Client: My target is a DUF4936 domain-containing protein from Rhodocyclales, possibly just one domain of it: MNLSHYYIYYPVRIGLEADLARALYNALAELQAQTGIAGRVLRKADDPWTWMEIYENVTDVPAFDAALEQAIEHHGLLRFVDEGGRRHTERFVPCA

The starting antibody Fv is: VH: DVQLQESGPSLVKPSQTLSLTCSVTGDSFDFQIWSWIRKFPGNRLEYMGYVFFNGRTKYNPSLKSRISITRDTSKNQYYLDLNSVTTEDTATYYCANSSLDYWGQGTLVTVSA VL: DIVLTQSPATLSVTPGNSVSLSCRASQSIGDLLHWYQQKSHESPRLLIKFASTLLSGIPSRFSGSGSGTDFTLSINSVETEDFGMYFCQQGYSKLFTFGGGTKLEIK

Predicted starting complex, target first:
Amino acid sequence: MNLSHYYIYYPVRIGLEADLARALYNALAELQAQTGIAGRVLRKADDPWTWMEIYENVTDVPAFDAALEQAIEHHGLLRFVDEGGRRHTERFVPCA
Amino acid sequence: DVQLQESGPSLVKPSQTLSLTCSVTGDSFDFQIWSWIRKFPGNRLEYMGYVFFNGRTKYNPSLKSRISITRDTSKNQYYLDLNSVTTEDTATYYCANSSLDYWGQGTLVTVSA
Amino acid sequence: DIVLTQSPATLSVTPGNSVSLSCRASQSIGDLLHWYQQKSHESPRLLIKFASTLLSGIPSRFSGSGSGTDFTLSINSVETEDFGMYFCQQGYSKLFTFGGGTKLEIK
Repeated sequence: MNLSHYYIYYPVRIGLEADLARALYNALAELQAQTGIAGRVLRKADDPWTWMEIYENVTDVPAFDAALEQAIEHHGLLRFVDEGGRRHTERFVPCA
Repeated sequence: DVQLQESGPSLVKPSQTLSLTCSVTGDSFDFQIWSWIRKFPGNRLEYMGYVFFNGRTKYNPSLKSRISITRDTSKNQYYLDLNSVTTEDTATYYCANSSLDYWGQGTLVTVSA
Repeated sequence: DIVLTQSPATLSVTPGNSVSLSCRASQSIGDLLHWYQQKSHESPRLLIKFASTLLSGIPSRFSGSGSGTDFTLSINSVETEDFGMYFCQQGYSKLFTFGGGTKLEIK
């Protein structure tokens, strides 16, 4: 069984950084409670409006995808994506 | 909490450069956009532009050839320069944080011969 | 550029009555519309974010509604400290714009 690792990035609307941080704190707590997956949030160093959510060691992809979609809706995370942008989801597995 | 205070001259002659400083004190603001807004006589608000903490800027197109917003991270200050002013630039100038929920007290700048 | 049109320009009201202020955007901005109050000789004060989210410390007689292009700020039972200017502001584009304002004054 391969572990999956999610790297989700998007451009953040200017002026909403603090509100996004609060919404993500609550969304990460919800996801951890439902799935056991502790997420992390990073900001791109050379493009400071780009943020990344990281969720690693996912064993049940369908269950995690459903929980993530629910958390996105519950916490209004799409509101924070900049005009013309989208949430880019990249899922990786170990090379071996 | 964040506190902002504008400083600079209250009177500027036409054709000169209006230069203002915003001094910022309080908690961390590493991801902040620092904005300048002005209010004209008659209560019209105009968003002038912003600077990111990394130096990137965006300016109101109506001001683009005349405006410069810069920062000094070591002093927690950011600056507005508006070149070639006219009497139509008479306004109260405010600095504000990225979400526009913290504003300075405002400084009235009069452009008069 | 996103133009915000506020109406009416002036609204005269007797304290105790309720009022509604309109803000219309020239394009859809979702719920990224914020409301400010500015009293004489003061800096603008943020009242409502995201069209309807009341900030901490703002009296519950203030409320906001709307999405897309049509937005309303409502004040239930206006008090004397509520008189002043009200501005809407869009946070949808990287270049923020403000409405022209509504002056709330005593009738």

Where do they meet?

Consultant: The site centers on the target loop R13 to L16, with helix residues E17, A18, D19, A21 and R22 next to it. R43, P48, W49 and W51 lie on the VH side, and R79, F80, D82 and E83 on the VL side. Numbering runs sequentially along each chain. All structures and binding outcomes here are computed, not measured.

Client: What about VH I33P+N54S+S99V with VL K94R?

Consultant: VH I33 rests on target I14, N54 grazes target P48, and S99 sits against target G15. VL K94 forms a salt bridge with target D82. This candidate scores far below the start and has no reliable pose. Proline may distort CDR-H1, but the four effects cannot be separated.

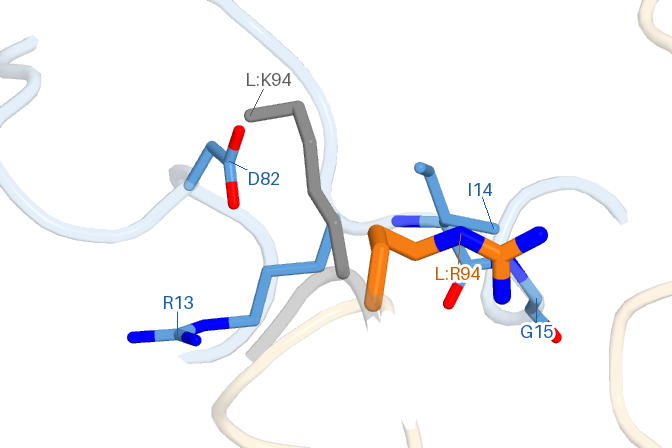
VL K94R laid onto the earlier pose near target R13, I14, G15 and D82, with the old side chain gray, the new one orange and target residues blue. Throughout, dashed lines are the polar contacts of just the one model drawn; the text follows the consensus of the predictions, so the two can differ.

Client: And VH I33S+R56L?

Consultant: Besides the I33 contact with target I14, this involves R56 in CDR-H2, which pairs with target D47 and leans on target W49. Predicted binding is about unchanged, so the start remains the current lead. S33 makes no lasting contact, and L56 keeps only W49. Neither lost contact seems essential.

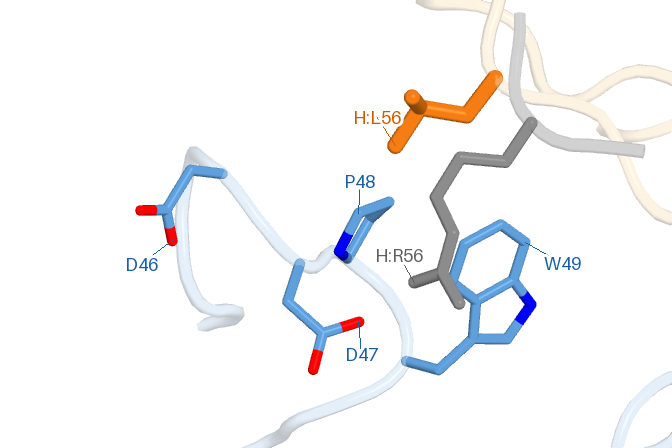
VH R56L beside target D46, D47, P48 and W49.

Client: How does VH W34V+F52Y fare?

Consultant: W34 in CDR-H1 has no stable target contact, while F52 in CDR-H2 lies against target P48 and W49. The pair outperforms the start in silico and becomes the current lead. Y52 keeps both contacts and V34 gains none, so the contacts do not explain the improvement.

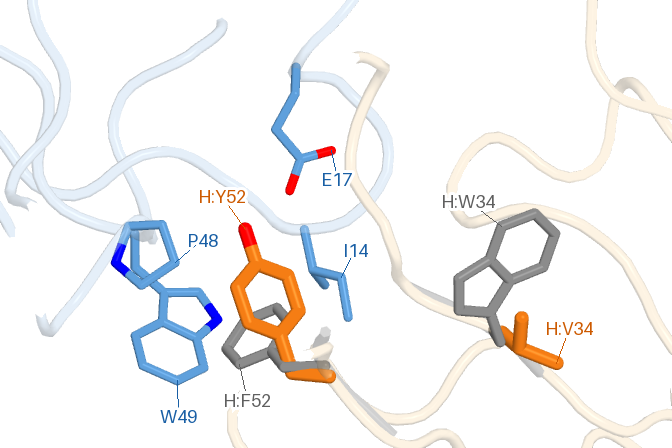
VH F52Y and W34V with target I14, E17, P48 and W49.

Client: What happens with VH Y52Q and VL F50S?

Consultant: Y52 covers target P48 and W49, and F50 in CDR-L2 covers target L16, D19 and R79. The calculation disfavors this candidate. Q52 retains only W49, and S50 has just a hydrogen bond to R79. VH R56 and VL L32 also lose packing. Some new contacts appear nearby, but they probably cannot replace the surface two aromatic rings bury.

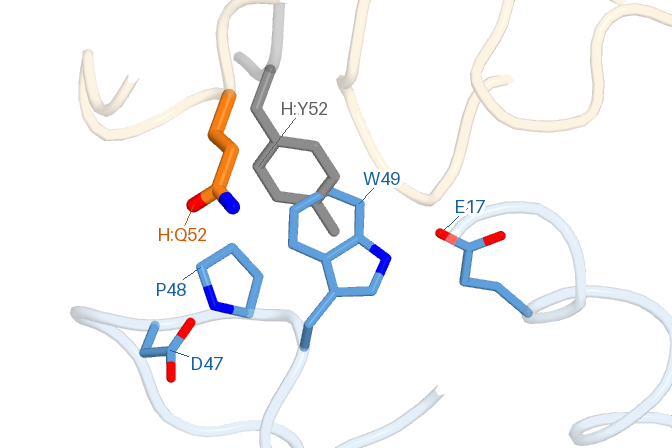
VH Y52Q near target E17, D47, P48 and W49.

Client: What of VL D31Q+Y92Q?

Consultant: D31 in CDR-L1 forms a salt bridge with target R79. Y92 in CDR-L3 lies against target R13 and E83, and its backbone hydrogen-bonds to R13. These mutations are predicted to diminish binding. Q92 keeps that bond and adds another to R13, but the ring's packing is gone. Q31 loses R79, as does VL L32. One extra hydrogen bond seems a poor trade for a charge pair and packing.

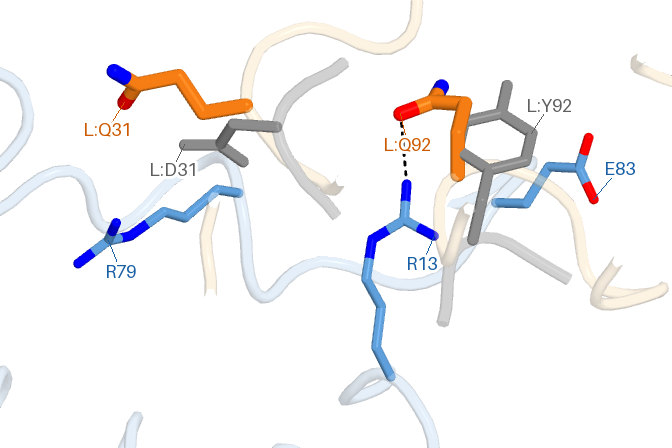
VL Y92Q and D31Q with target R13, R79 and E83.

Client: Suppose we take VH S99Q with VL F96M?

Consultant: S99 in CDR-H3 only brushes target G15, and F96 in CDR-L3 presses on target I14. The candidate scores below the current lead. Q99 grazes G15 and A18, and M96 still reaches I14. However, VL Y92 loses target E83 and VL K94 loses target D82, which suggests a disturbed CDR-L3.

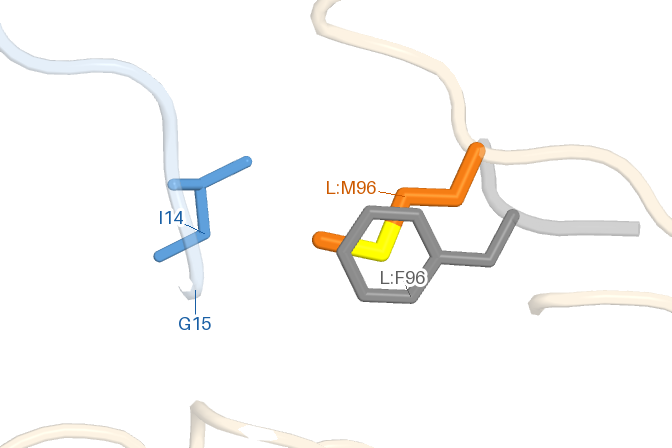
VL F96M beside target I14 and G15.

Client: How about VH I33L and VL K49D?

Consultant: I33 contacts target I14. K49, a framework residue, pairs with target D19, though it also lies near the positive target R22. The combination is predicted to destabilize the complex. L33 holds on to I14, but D49 puts a negative charge beside D19, and VL L32 slips off target R79. Swapping attraction for repulsion is the likeliest cause.

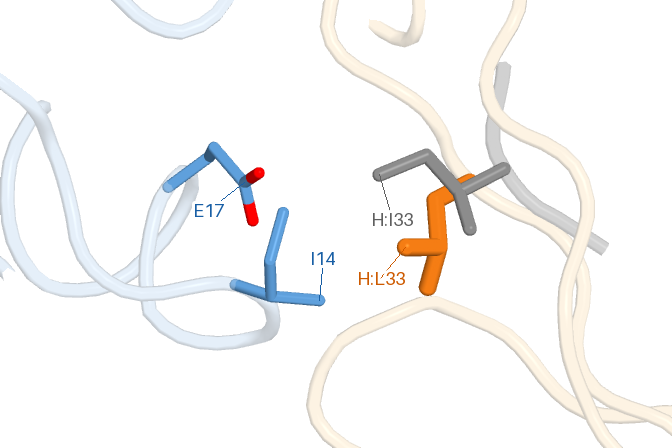
VH I33L near target I14 and E17.

Client: And VH Y50N+S99R?

Consultant: Y50 in CDR-H2 rests on target I14, and S99 skims target G15. This candidate underperforms the current lead in silico. N50 hardly reaches I14, while R99 gains a salt bridge to target D19 but approaches target R22. CDR-H2 picks up contacts, yet VL L32, F50 and Y92 each lose one. The arginine may crowd the interface, and the missing ring may also cost.

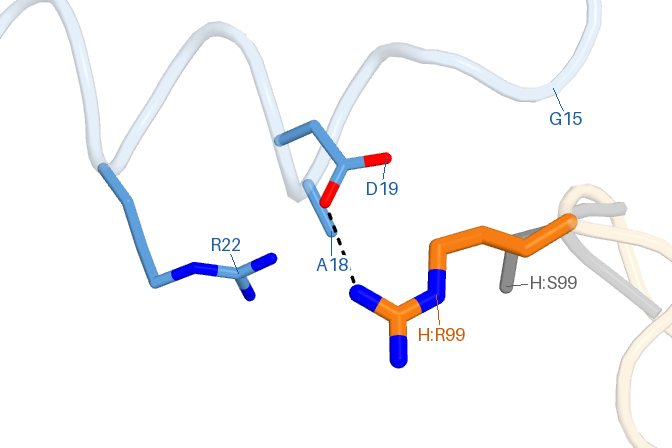
VH S99R with target G15, A18, D19 and R22.

Client: What does VL L32R+Y92H do?

Consultant: L32 in CDR-L1 lies against target R13 and R79, and Y92 engages target R13 and E83. Predicted binding drops sharply, and no dependable pose emerges. An arginine beside two target arginines plausibly repels them, although the histidine may contribute.

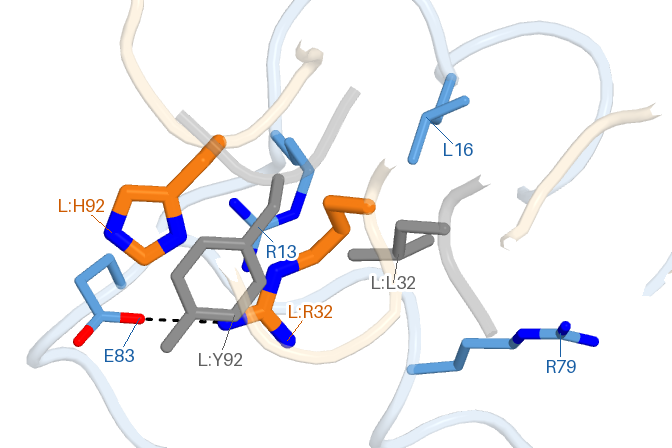
VL L32R and Y92H with target R13, L16, R79 and E83.

Client: What about VH Y52W+F53Y+S98D with VL Y92F?

Consultant: VH Y52 contacts target P48 and W49, F53 contacts P48, and S98 brushes target G15 and E17. VL Y92 sits on target R13 and E83. The calculation strongly disfavors this set and settles on no trustworthy pose. Tryptophan may be too bulky, or D98 may repel E17, but neither is tested alone.

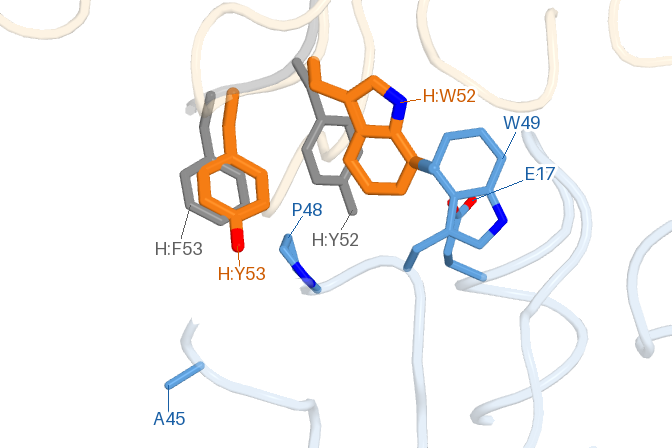
VH Y52W and F53Y near target E17, A45, P48 and W49.

Client: How does VH Q32D+I33L compare?

Consultant: Both are in CDR-H1, where Q32 has no lasting target contact and I33 touches target I14. The pair is predicted to boost binding and becomes the current lead. D32 forms a salt bridge with target R43 despite lying near target E17. L33 keeps I14, and VH F29 and D30 now rest on target A18. The new charge pair and broader loop contact probably help, though the two mutations share the credit.

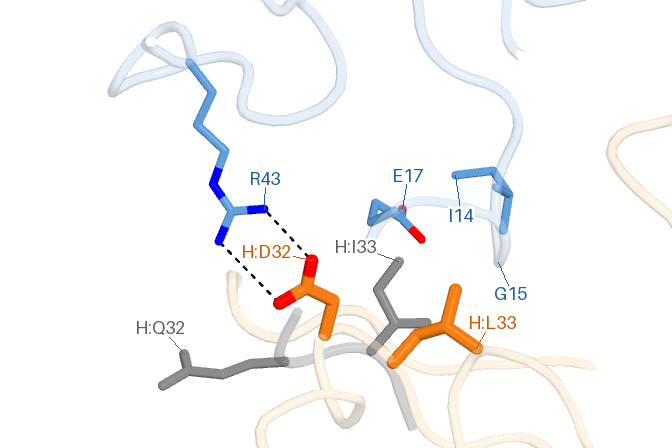
VH Q32D and I33L with target I14, G15, E17 and R43.

Client: And VH F29L+S99G with VL G91S+F96Y?

Consultant: VH F29 leans on target A18, and S99 grazes target G15. VL G91 grazes target R13, and F96 contacts target I14. This candidate scores above the current lead and replaces it. L29 keeps A18, although VH D30 loses it, and S91 lightly touches R13 and L16. Y96 hydrogen-bonds to the I14 backbone. G99 stays near G15, and VH S98 now settles against that residue. The new bond and a closer CDR-H3 fit are plausible reasons, but no mutation is isolated.

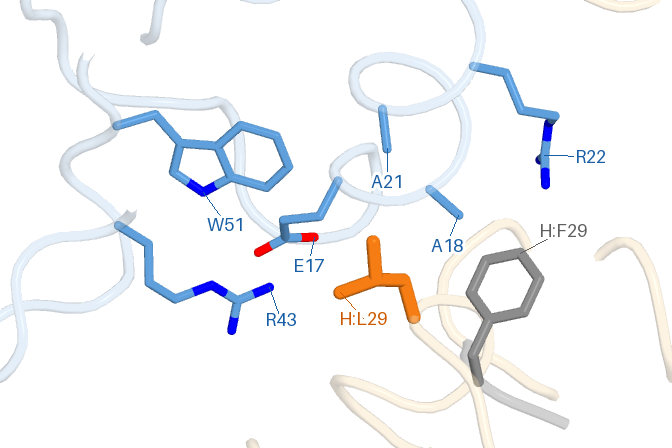
VH F29L near target E17, A18, A21, R22, R43 and W51.

Client: What follows from VH Y52L and VL F50M?

Consultant: In the current lead, Y52 lies against target I14, E17 and W49 and hydrogen-bonds to the latter two. F50 covers target L16, D19, R79 and F80. The candidate is predicted to destabilize the complex severely. The pose shifts and neighboring contacts rearrange. M50 keeps all four partners, whereas L52 keeps only W49, so losing the tyrosine's ring and hydroxyl is the likelier cause.

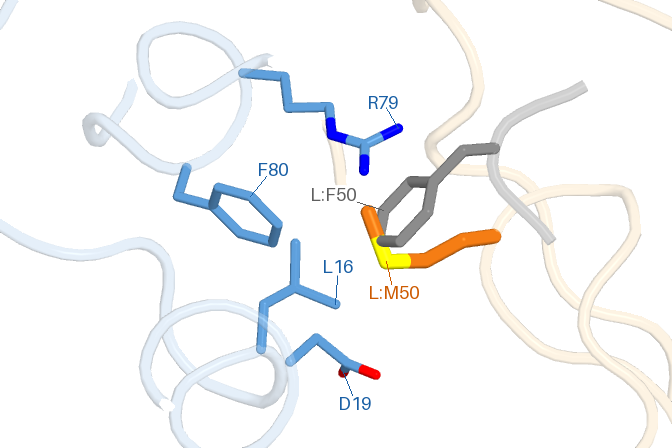
VL F50M with target L16, D19, R79 and F80.

Client: How about VH F53L and VL L55Q?

Consultant: F53 rests on target R43 and P48, while L55 in CDR-L2 has no stable target contact. The candidate scores about level with the current lead, which stays. L53 only brushes R43, and Q55 makes no lasting contact either. The ring at VH 53 appears dispensable.

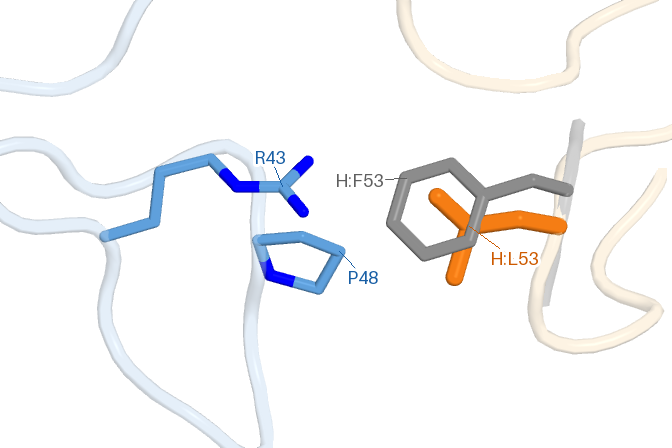
VH F53L beside target R43 and P48.

Client: And VH Y52H with VL D31F+S91L+Y96D?

Consultant: VH Y52 engages target I14, E17 and W49. VL D31 pairs with target R79, S91 grazes target R13 and L16, and Y96 bonds to the target I14 backbone. This candidate badly underperforms in silico and has no reliable pose. Disturbing several anchors at once is the probable reason.

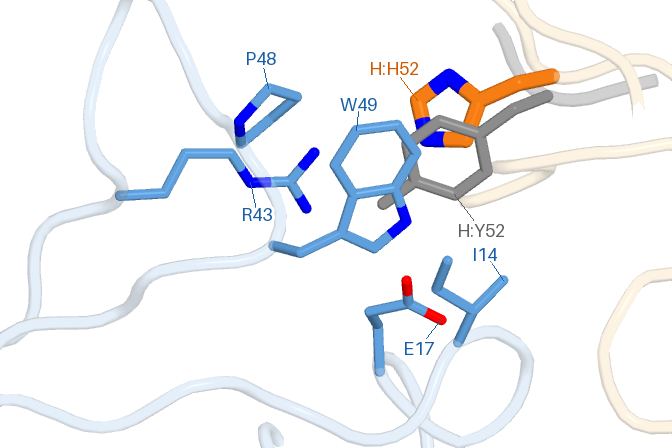
VH Y52H laid onto the earlier pose near target I14, E17, R43, P48 and W49.

Client: Which design comes out best overall?

Consultant: The one carrying VH F29L+Q32D+I33L+W34V+F52Y+S99G and VL G91S+F96Y. It scores far above the start, with moderate confidence in its predicted interface.

Its sequence is: VH: DVQLQESGPSLVKPSQTLSLTCSVTGDSLDFDLVSWIRKFPGNRLEYMGYVYFNGRTKYNPSLKSRISITRDTSKNQYYLDLNSVTTEDTATYYCANSGLDYWGQGTLVTVSA VL: DIVLTQSPATLSVTPGNSVSLSCRASQSIGDLLHWYQQKSHESPRLLIKFASTLLSGIPSRFSGSGSGTDFTLSINSVETEDFGMYFCQQSYSKLYTFGGGTKLEIK

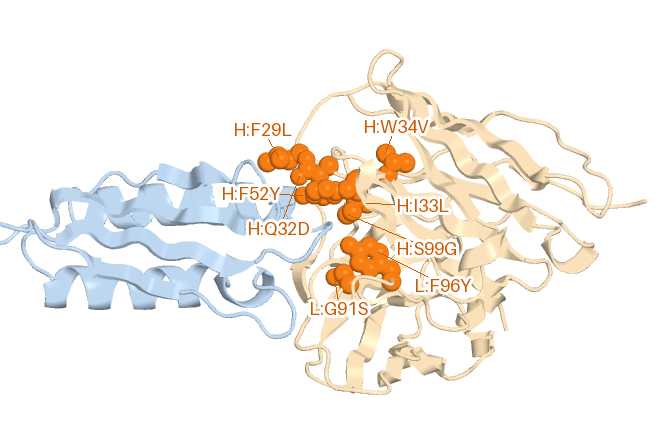
The whole final complex, target pale blue and binder pale orange, with side chains that differ from the start as orange spheres.

Client: So what does this target want from a binder?

Consultant: The predictions favor tyrosines around the target's central loop: VH Y50 on I14, VH Y52 bridging I14, E17 and W49, VL Y92 on R13 and E83, and VL Y96 bonded to the I14 backbone. They also favor nonpolar VL L32 and F50 against target R13, L16, R79 and F80, and a small residue at VH 99 near target G15.

Around that core they favor matched charges: VH D30 with target R22, VH D32 with target R43, VL D31 with target R79, VL K49 with target D19, and VL K94 with target D82. VH 53 and 56 appear more forgiving.

Because the mutations come in groups, these lessons are inferences. The calculations argue against acid at VL 49, positive charge at VL 32, long side chains at VH 99, and trading the central aromatic rings for smaller polar groups.